# Fitting a helical minibinder to the loops of a GFA family protein

The site on this GFA family protein from Betaproteobacteria is made almost entirely of loops, where greasy methionine, leucine and tryptophan side chains sit among charged groups and exposed backbone. A binder has to cover the nonpolar patches without stranding the polar groups beside them.

Target sequence: MPLHASCHCGAVRLDIDGELPRQLMRCTCSFCTKRGALHACYEPRQVRVHAPQSAHALYRWNTRMVAHYFCRRCGVATLSNGPLLDSNGDWDGHARRVAVNARLLDGLDVETIPVATEHGVPAGPFPSFT

Starting minibinder, 63 residues: GRAARLFARFGSREALRRHAVRLVREGRYDELAELFRQAGTEGRLVSALFRALRQANEEARRQ

The two are predicted to dock like this:
């Protein structure tokens, strides 16, 4: 059975072919810190987005390698899509990861899920928490 | 392509990495983003750029 997520106004909905996360990820980069991000990570093929094209807006910063999506109508962050790095921090040139805003997942109480910290790719004009 | 020209410009991944470290130290973020765009999906070049970022941030954090 697929998982379901939506932004606050309902314009952006996600269908996820996967399980509820047993662990969430917190990124320490300045952008994720400012937005209070908690991520549930999936492969791109597991995540299907349903939104009017104009409603699912994109933000890039720093390296611009990560596409950060949010609902343009209500402002809620929905997912980020970027390179999937290996344990050495290297990229093979093709593997990607979708980090879904875990707060949007139906049936998940984020306060009950363990959180692992990742040190994100550093910020542009202001300090990173790495 | 763009990645090949980027590599040719610097001659090695190490030279590219050293240049990227300077860009971060000097706050030249638009130029850094352009290097990432040029590297595209060439994993070895992108990895060198990520290593440069980590190096520069470790140095800044220690100050």
């Amino acid at each position: 059975m697929p998982l379901h997520a939506s932004c606050h106004c309902g314009a952006v909905r996600l269908d996820i072919d996967g399980e509820l996360p047993r662990q969430l990820m917190r990124c320490t980069c300045s952008f994720c810190t400012k937005r209070g991000a908690l991520h549930a990570c999936y492969e791109p093929r597991q995540v299907r987005v349903h939104a009017p094209q104009s409603a699912h807006a994109l933000y890039r910063w720093n390296t611009r390698m990560v596409a950060h999506y949010f609902c343009r109508r209500c402002g809620v962050a929905t997912l980020s899509n970027g390179p999937l790095l290996d344990s050495n921090g290297d990229w093979d040139g093709h593997a990607r990861r979708v980090a879904v805003n875990a707060r949007l997942l139906d049936g998940l109480d984020v306060e009950t899920i363990p959180v692992a910290t990742e040190h994100g790719v550093p910020a542009g004009p202001f300090p990173s928490f790495t | 392509g763009r990645a090949a020209r980027l590599f040719a410009r610097f001659g090695s991944r190490e030279a590219l990495r050293r240049h990227a470290v300077r860009l971060v130290r000097e706050g030249r973020y638009d130029e850094l983003a352009e290097l990432f765009r040029q590297a595209g999906t060439e994993g070895r070049l992108v990895s060198a750029l990520f290593r440069a970022l980590r190096q520069a941030n470790e140095e800044a954090r220690r100050q």

The binder meets the site with helix 3, helix 4 and the loop between them. Each design is compared with its parent, the best design up to that point. All structures and binding effects here come from computation, not experiment.

## 1. Positions 1 and 57

With serine in place of Gly1 and histidine in place of Asn57, the design ranks higher and becomes the parent. Residue 1 makes no lasting contact with the target either way. In helix 4, His57 rests against the target's Pro122, as the asparagine did. A flat ring may cover proline better than an amide does, but the substitutions came together and neither can take the credit.

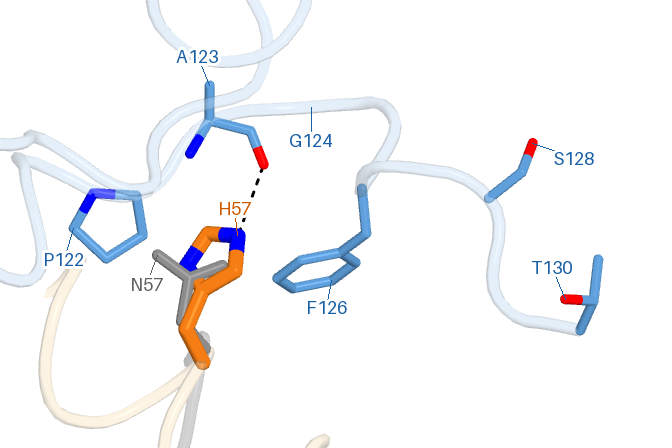
Histidine in place of Asn57 near the target's Pro122 and Ala123, with the old side chain gray, the new one orange and target residues blue. These views use one predicted model apiece and draw its polar contacts as dashes; the description keeps to bonds found in a majority of the models.

## 2. Positions 50 and 57

Arginine in place of Phe50, with leucine in place of His57, ranks far lower. The parent's Phe50, in helix 4, lies against the target's Met65, Leu85 and Val121, whereas this design has no reliable placement. A charge among those nonpolar side chains is probably costly, though losing the histidine ring from Pro122 may also matter.

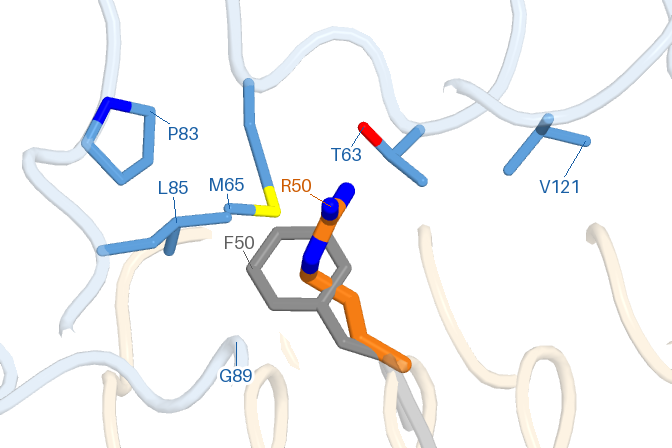
Arginine in place of Phe50, with the target's Met65, Leu85 and Val121.

## 3. Position 50

Serine in place of Phe50 ranks far lower, and the complex cannot be modelled with confidence. Here the substitution stands alone. Serine is too short and polar to span the target's Met65, Leu85 and Val121, suggesting that this patch needs a large nonpolar surface over it.

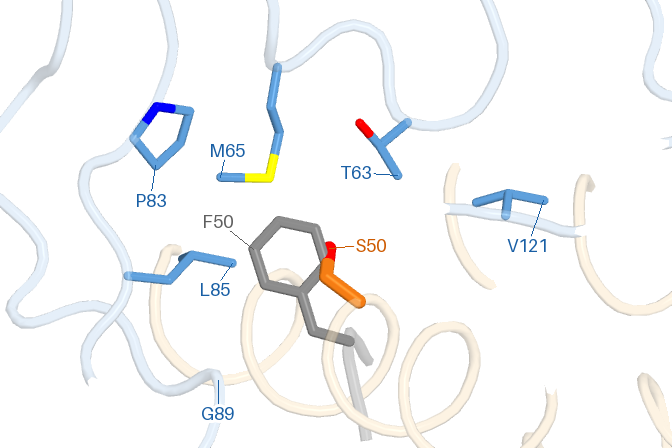
Serine in place of Phe50, with the target's Met65, Leu85 and Val121.

## 4. Position 51

Putting isoleucine in place of Arg51 sends the design far lower. The arginine, in helix 4, forms a salt bridge with the target's Asp90. Isoleucine offers a carboxylate neither charge nor hydrogen bonds, which may be why no dependable binding arrangement emerges.

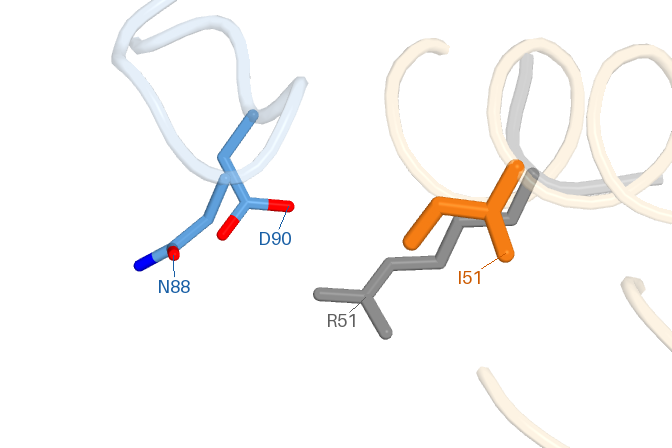
Isoleucine in place of Arg51, near the target's Asn88 and Asp90.

## 5. Positions 53 and 61

This design has serine in place of Leu53 and tyrosine in place of Arg61, and it ranks far lower. Leu53, in helix 4, only grazes the target's Thr63, Val121 and Pro122; serine loses even that, and neither residue at 61 engages the target.

Elsewhere, the binder's Val46 leaves Met65, Phe50 leaves Val121, and Arg54 loses its hydrogen bond to the backbone of Gly89. A new salt bridge from the binder's Asp30 to Arg64 does not compensate. The leucine may help seat the helix, although its effect is not isolated.

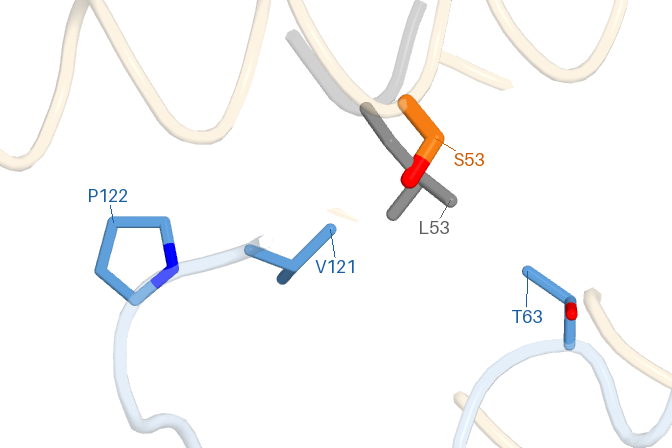
Serine in place of Leu53, with the target's Thr63, Val121 and Pro122.

## 6. Positions 40 and 53

Alanine in place of Gly40, together with serine in place of Leu53, ranks far lower, with no trustworthy model of the complex. The parent's Gly40 sits in the connecting loop and brushes the target's Met65 and Trp91, so a methyl group could crowd them or strain the turn. Ser53 is shared with the previous design, which casts suspicion on it without proving the case.

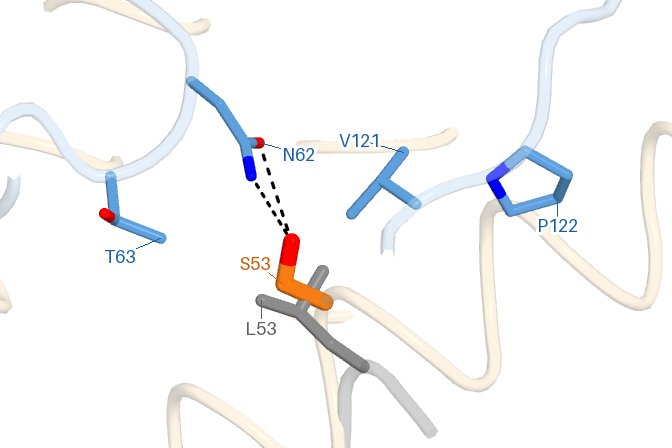
Serine in place of Leu53, with the target's Asn62, Thr63, Val121 and Pro122.

## 7. Positions 2 and 52

Glutamate in place of Arg2 and glycine in place of Ala52 give a design that ranks higher, and both are carried forward. Neither position, in helices 1 and 4 respectively, holds a contact with the target before or after. The contacts do not explain this gain.

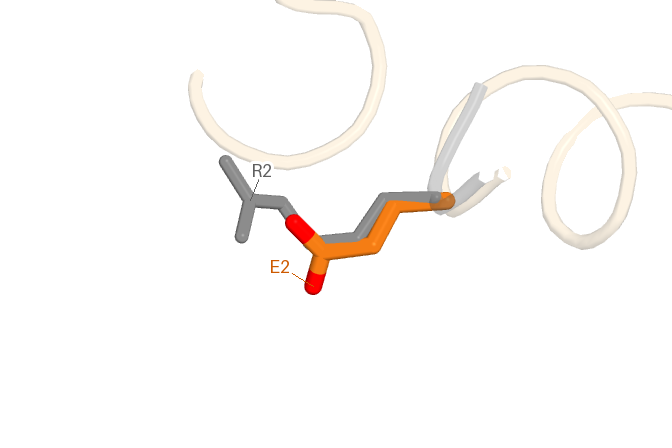
Glutamate in place of Arg2, with no target residue close enough to draw.

## 8. Positions 53 and 57

With asparagine in place of both Leu53 and His57, the design ranks far lower. In the current parent, Leu53 touches the target's Pro122 and His57 touches Ala123; the new design finds no convincing position. Small amides probably cover this nonpolar loop poorly. The starting binder did dock with Asn57, which points tentatively toward the loss of the leucine.

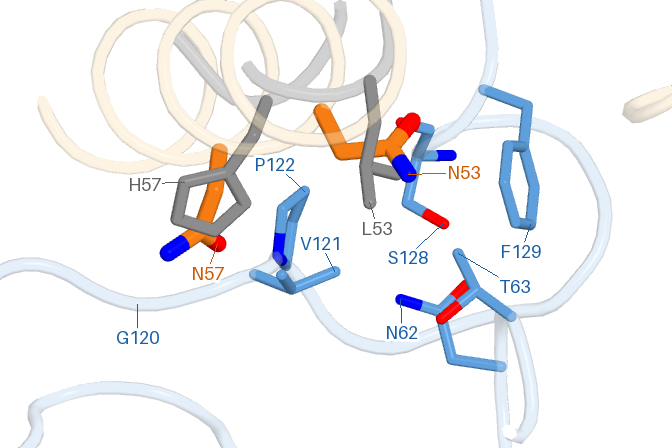
Asparagine in place of Leu53 and His57, near the target's Thr63, Val121 and Pro122.

## 9. Positions 41 and 46

The design carrying glutamate in place of Thr41 and proline in place of Val46 ranks far lower, and its docking is uncertain. In the parent, the loop residue Thr41 leans on the target's Trp91, while Val46 meets both Trp91 and Met65. Glutamate brings charge to that nonpolar patch, and proline may distort the early part of helix 4. Either could be responsible.

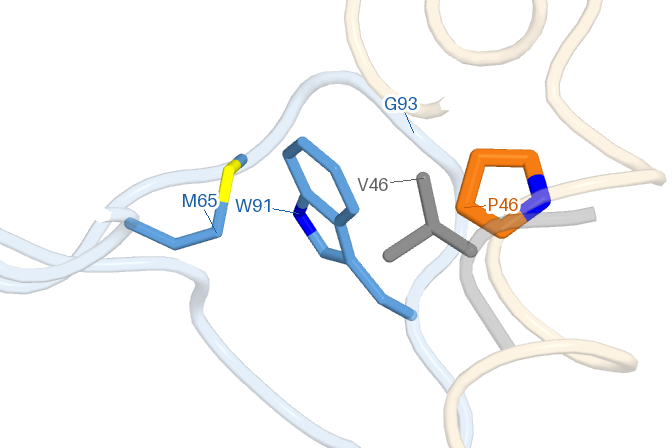
Proline in place of Val46, with the target's Met65, Trp91 and Gly93.

## 10. Position 50

Tyrosine in place of Phe50 ranks higher and becomes the parent. In the preceding parent the phenylalanine contacts the target's Leu85; tyrosine reaches Val121 as well. The binder's Tyr29 also comes against Gly124, while Arg54 gains a salt bridge with Asp90 and a contact with Pro122.

Tyrosine keeps the aromatic ring that serine and arginine lack, and its extra length may settle the helix more snugly. No hydrogen bond from its hydroxyl is evident.

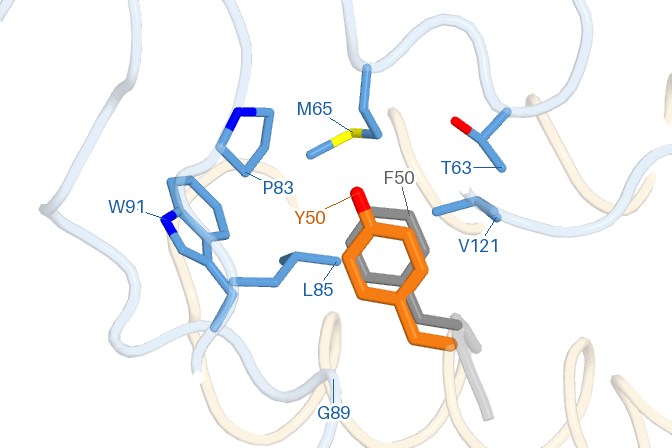
Tyrosine in place of Phe50, with the target's Met65, Leu85, Trp91 and Val121.

## 11. Position 57

With valine in place of His57, the ranking falls far lower. Histidine lies over the target's Pro122 and Ala123, whereas valine meets Gly120 and Val121. The binder's Arg61 picks up His119, but the Asp30–Arg64 and Arg54–Asp90 salt bridges disappear, along with Tyr50's contact with Val121. The short, branched side chain seems to shift the binder along this loop at the expense of the wider interface.

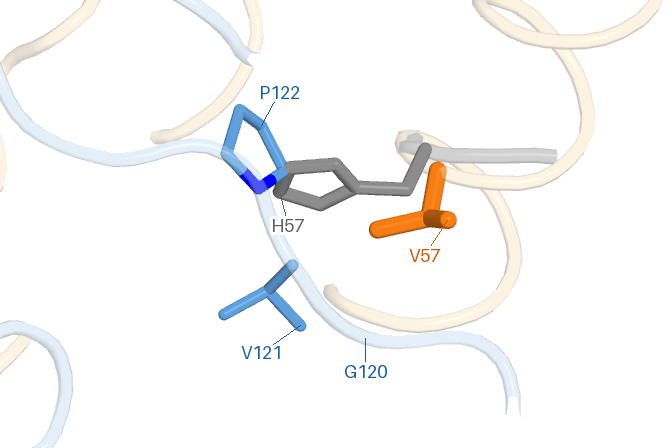
Valine in place of His57 near the target's Gly120, Val121 and Pro122, with the old binder laid onto the new pose.

## 12. Position 51

Glutamine in place of Arg51 ranks lower. The salt bridge to the target's Asp90 becomes a neutral hydrogen bond. Taken with the isoleucine result, this suggests that a polar partner preserves the arrangement and that a positive charge adds to the predicted binding strength.

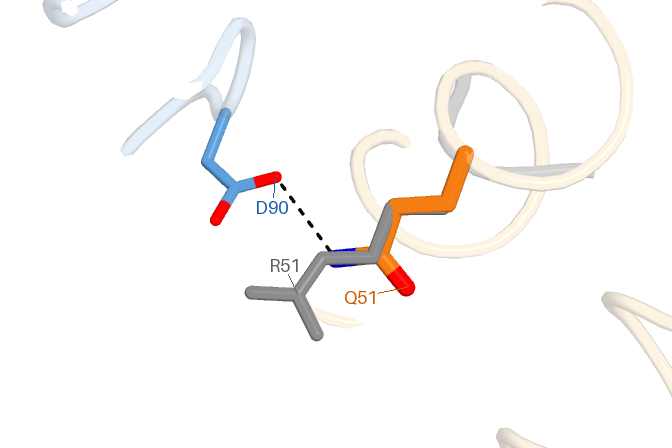
Glutamine in place of Arg51, beside the target's Asp90.

## 13. Position 57

Placing tryptophan in place of His57 yields a design that ranks lower. It keeps the target's Pro122 but gives up Ala123. The binder's Tyr29 also leaves Gly124, Tyr50 leaves Val121, and Arg54 loses its salt bridge to Asp90. A ring appears to suit this spot better than valine does, but the indole may be too bulky for a close fit.

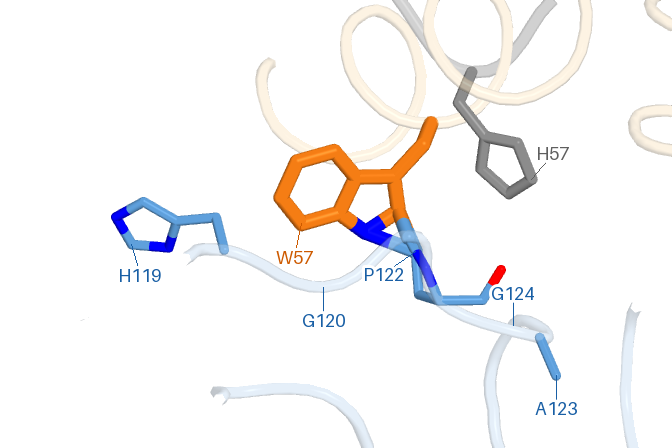
Tryptophan in place of His57, with the target's Pro122, Ala123 and Gly124.

## 14. Position 30

Glutamine in place of Asp30 ranks about level with the parent, which is retained. This helix 3 position loses its salt bridge to the target's Arg64 and gains nothing in exchange. The pair evidently contributes little, perhaps because water competes well for both charges.

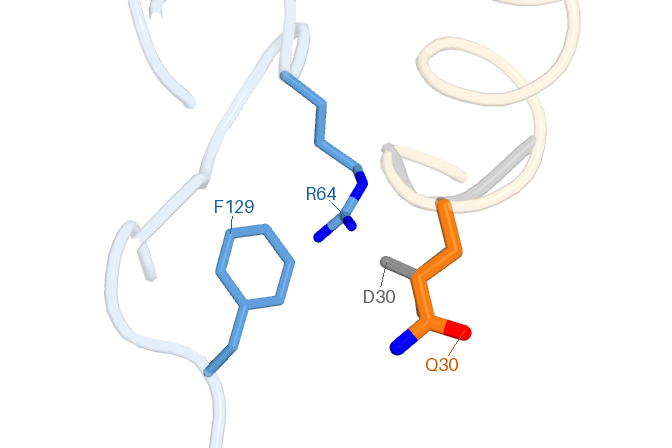
Glutamine in place of Asp30, near the target's Arg64 and Phe129.

## 15. Positions 47 and 50

Lysine in place of Ser47, combined with serine in place of Tyr50, ranks far lower and leaves the binder without a credible placement. The parent's Ser47, in helix 4, nestles against the target's Asp90 and hydrogen bonds to the backbone of Trp91, a short-range interaction that lysine would struggle to copy. However, removing the ring from Leu85 and Val121 could suffice, since Ser50 alone was so damaging earlier.

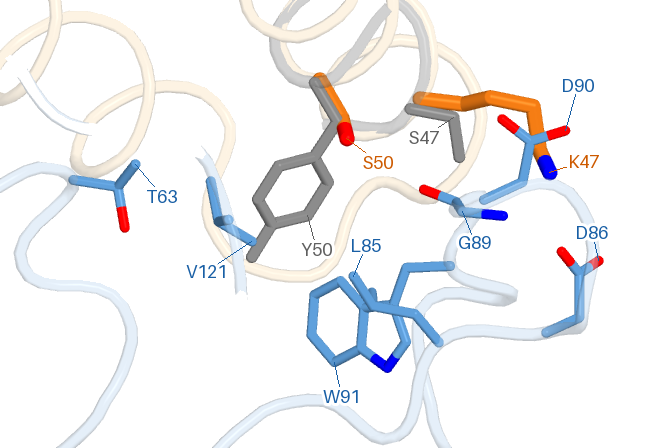
Serine in place of Tyr50 and lysine in place of Ser47 near the target's Leu85, Asp90 and Trp91, with the variant laid onto the earlier design's pose.

## 16. Positions 29 and 51

With asparagine in place of Tyr29 and lysine in place of Arg51, the design ranks lower. Tyr29, in helix 3, rests on the target's Gly124, while asparagine only skims Phe126 and Ser128. Lysine keeps the salt bridge to Asp90, but the binder's Asp30 parts from Arg64 and Ala33 from Thr63. Helix 3 seems to loosen, though lysine may also be a poorer partner than arginine.

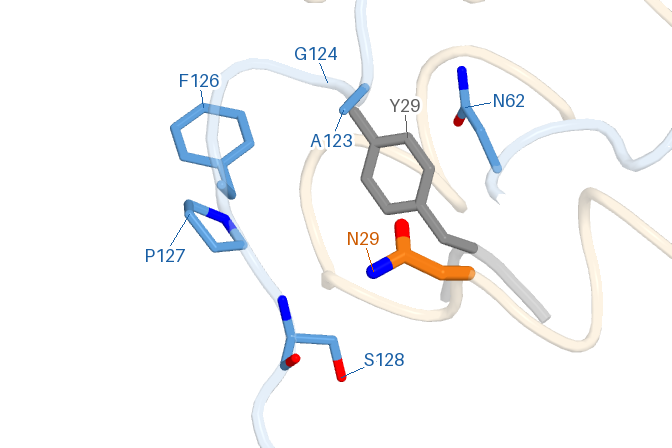
Asparagine in place of Tyr29, near the target's Gly124, Phe126 and Ser128.

## What this target asks of a binder

The best overall is design 10, which carries Ser1, Glu2, Tyr50, Gly52 and His57. It ranks far higher than the starting binder, and its predicted interface is confident.

Final sequence: SEAARLFARFGSREALRRHAVRLVREGRYDELAELFRQAGTEGRLVSALYRGLRQAHEEARRQ

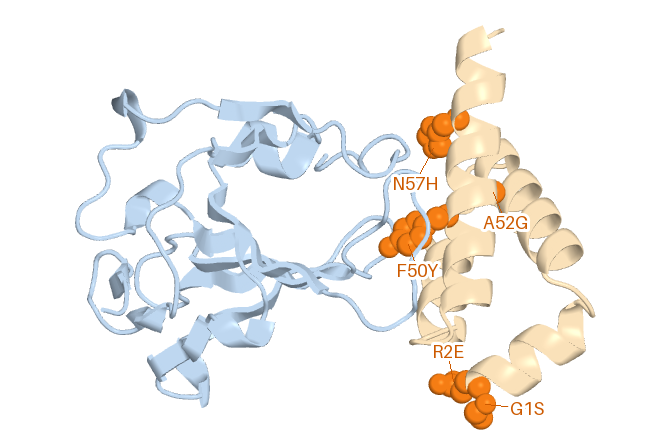
The final complex, with the target pale blue, the binder pale orange and side chains that differ from the start as orange spheres.

The predictions favor an aromatic ring at binder position 50, preferably tyrosine, against the target's Leu85 and Val121. They favor a positive partner for Asp90 at 51, with arginine the best supported, and a compact ring such as histidine at 57, over Pro122 and Ala123.

Around these, the binder's Phe36, Thr41 and Val46 cover the patch formed by Met65 and Trp91, while Ser47 and Arg54 hydrogen bond to the target's loop backbone. Leu53 beside Val121 and Tyr29 against Gly124 look worth keeping. None of these supporting positions was varied alone, so their individual importance is less certain. The Asp30 salt bridge appears dispensable.

The predictions argue against serine at 50, an uncharged side chain at 51, and valine or tryptophan at 57. More tentatively, they also argue against a charge at 50, small polar residues at 53, and disturbing the connecting loop or the start of helix 4.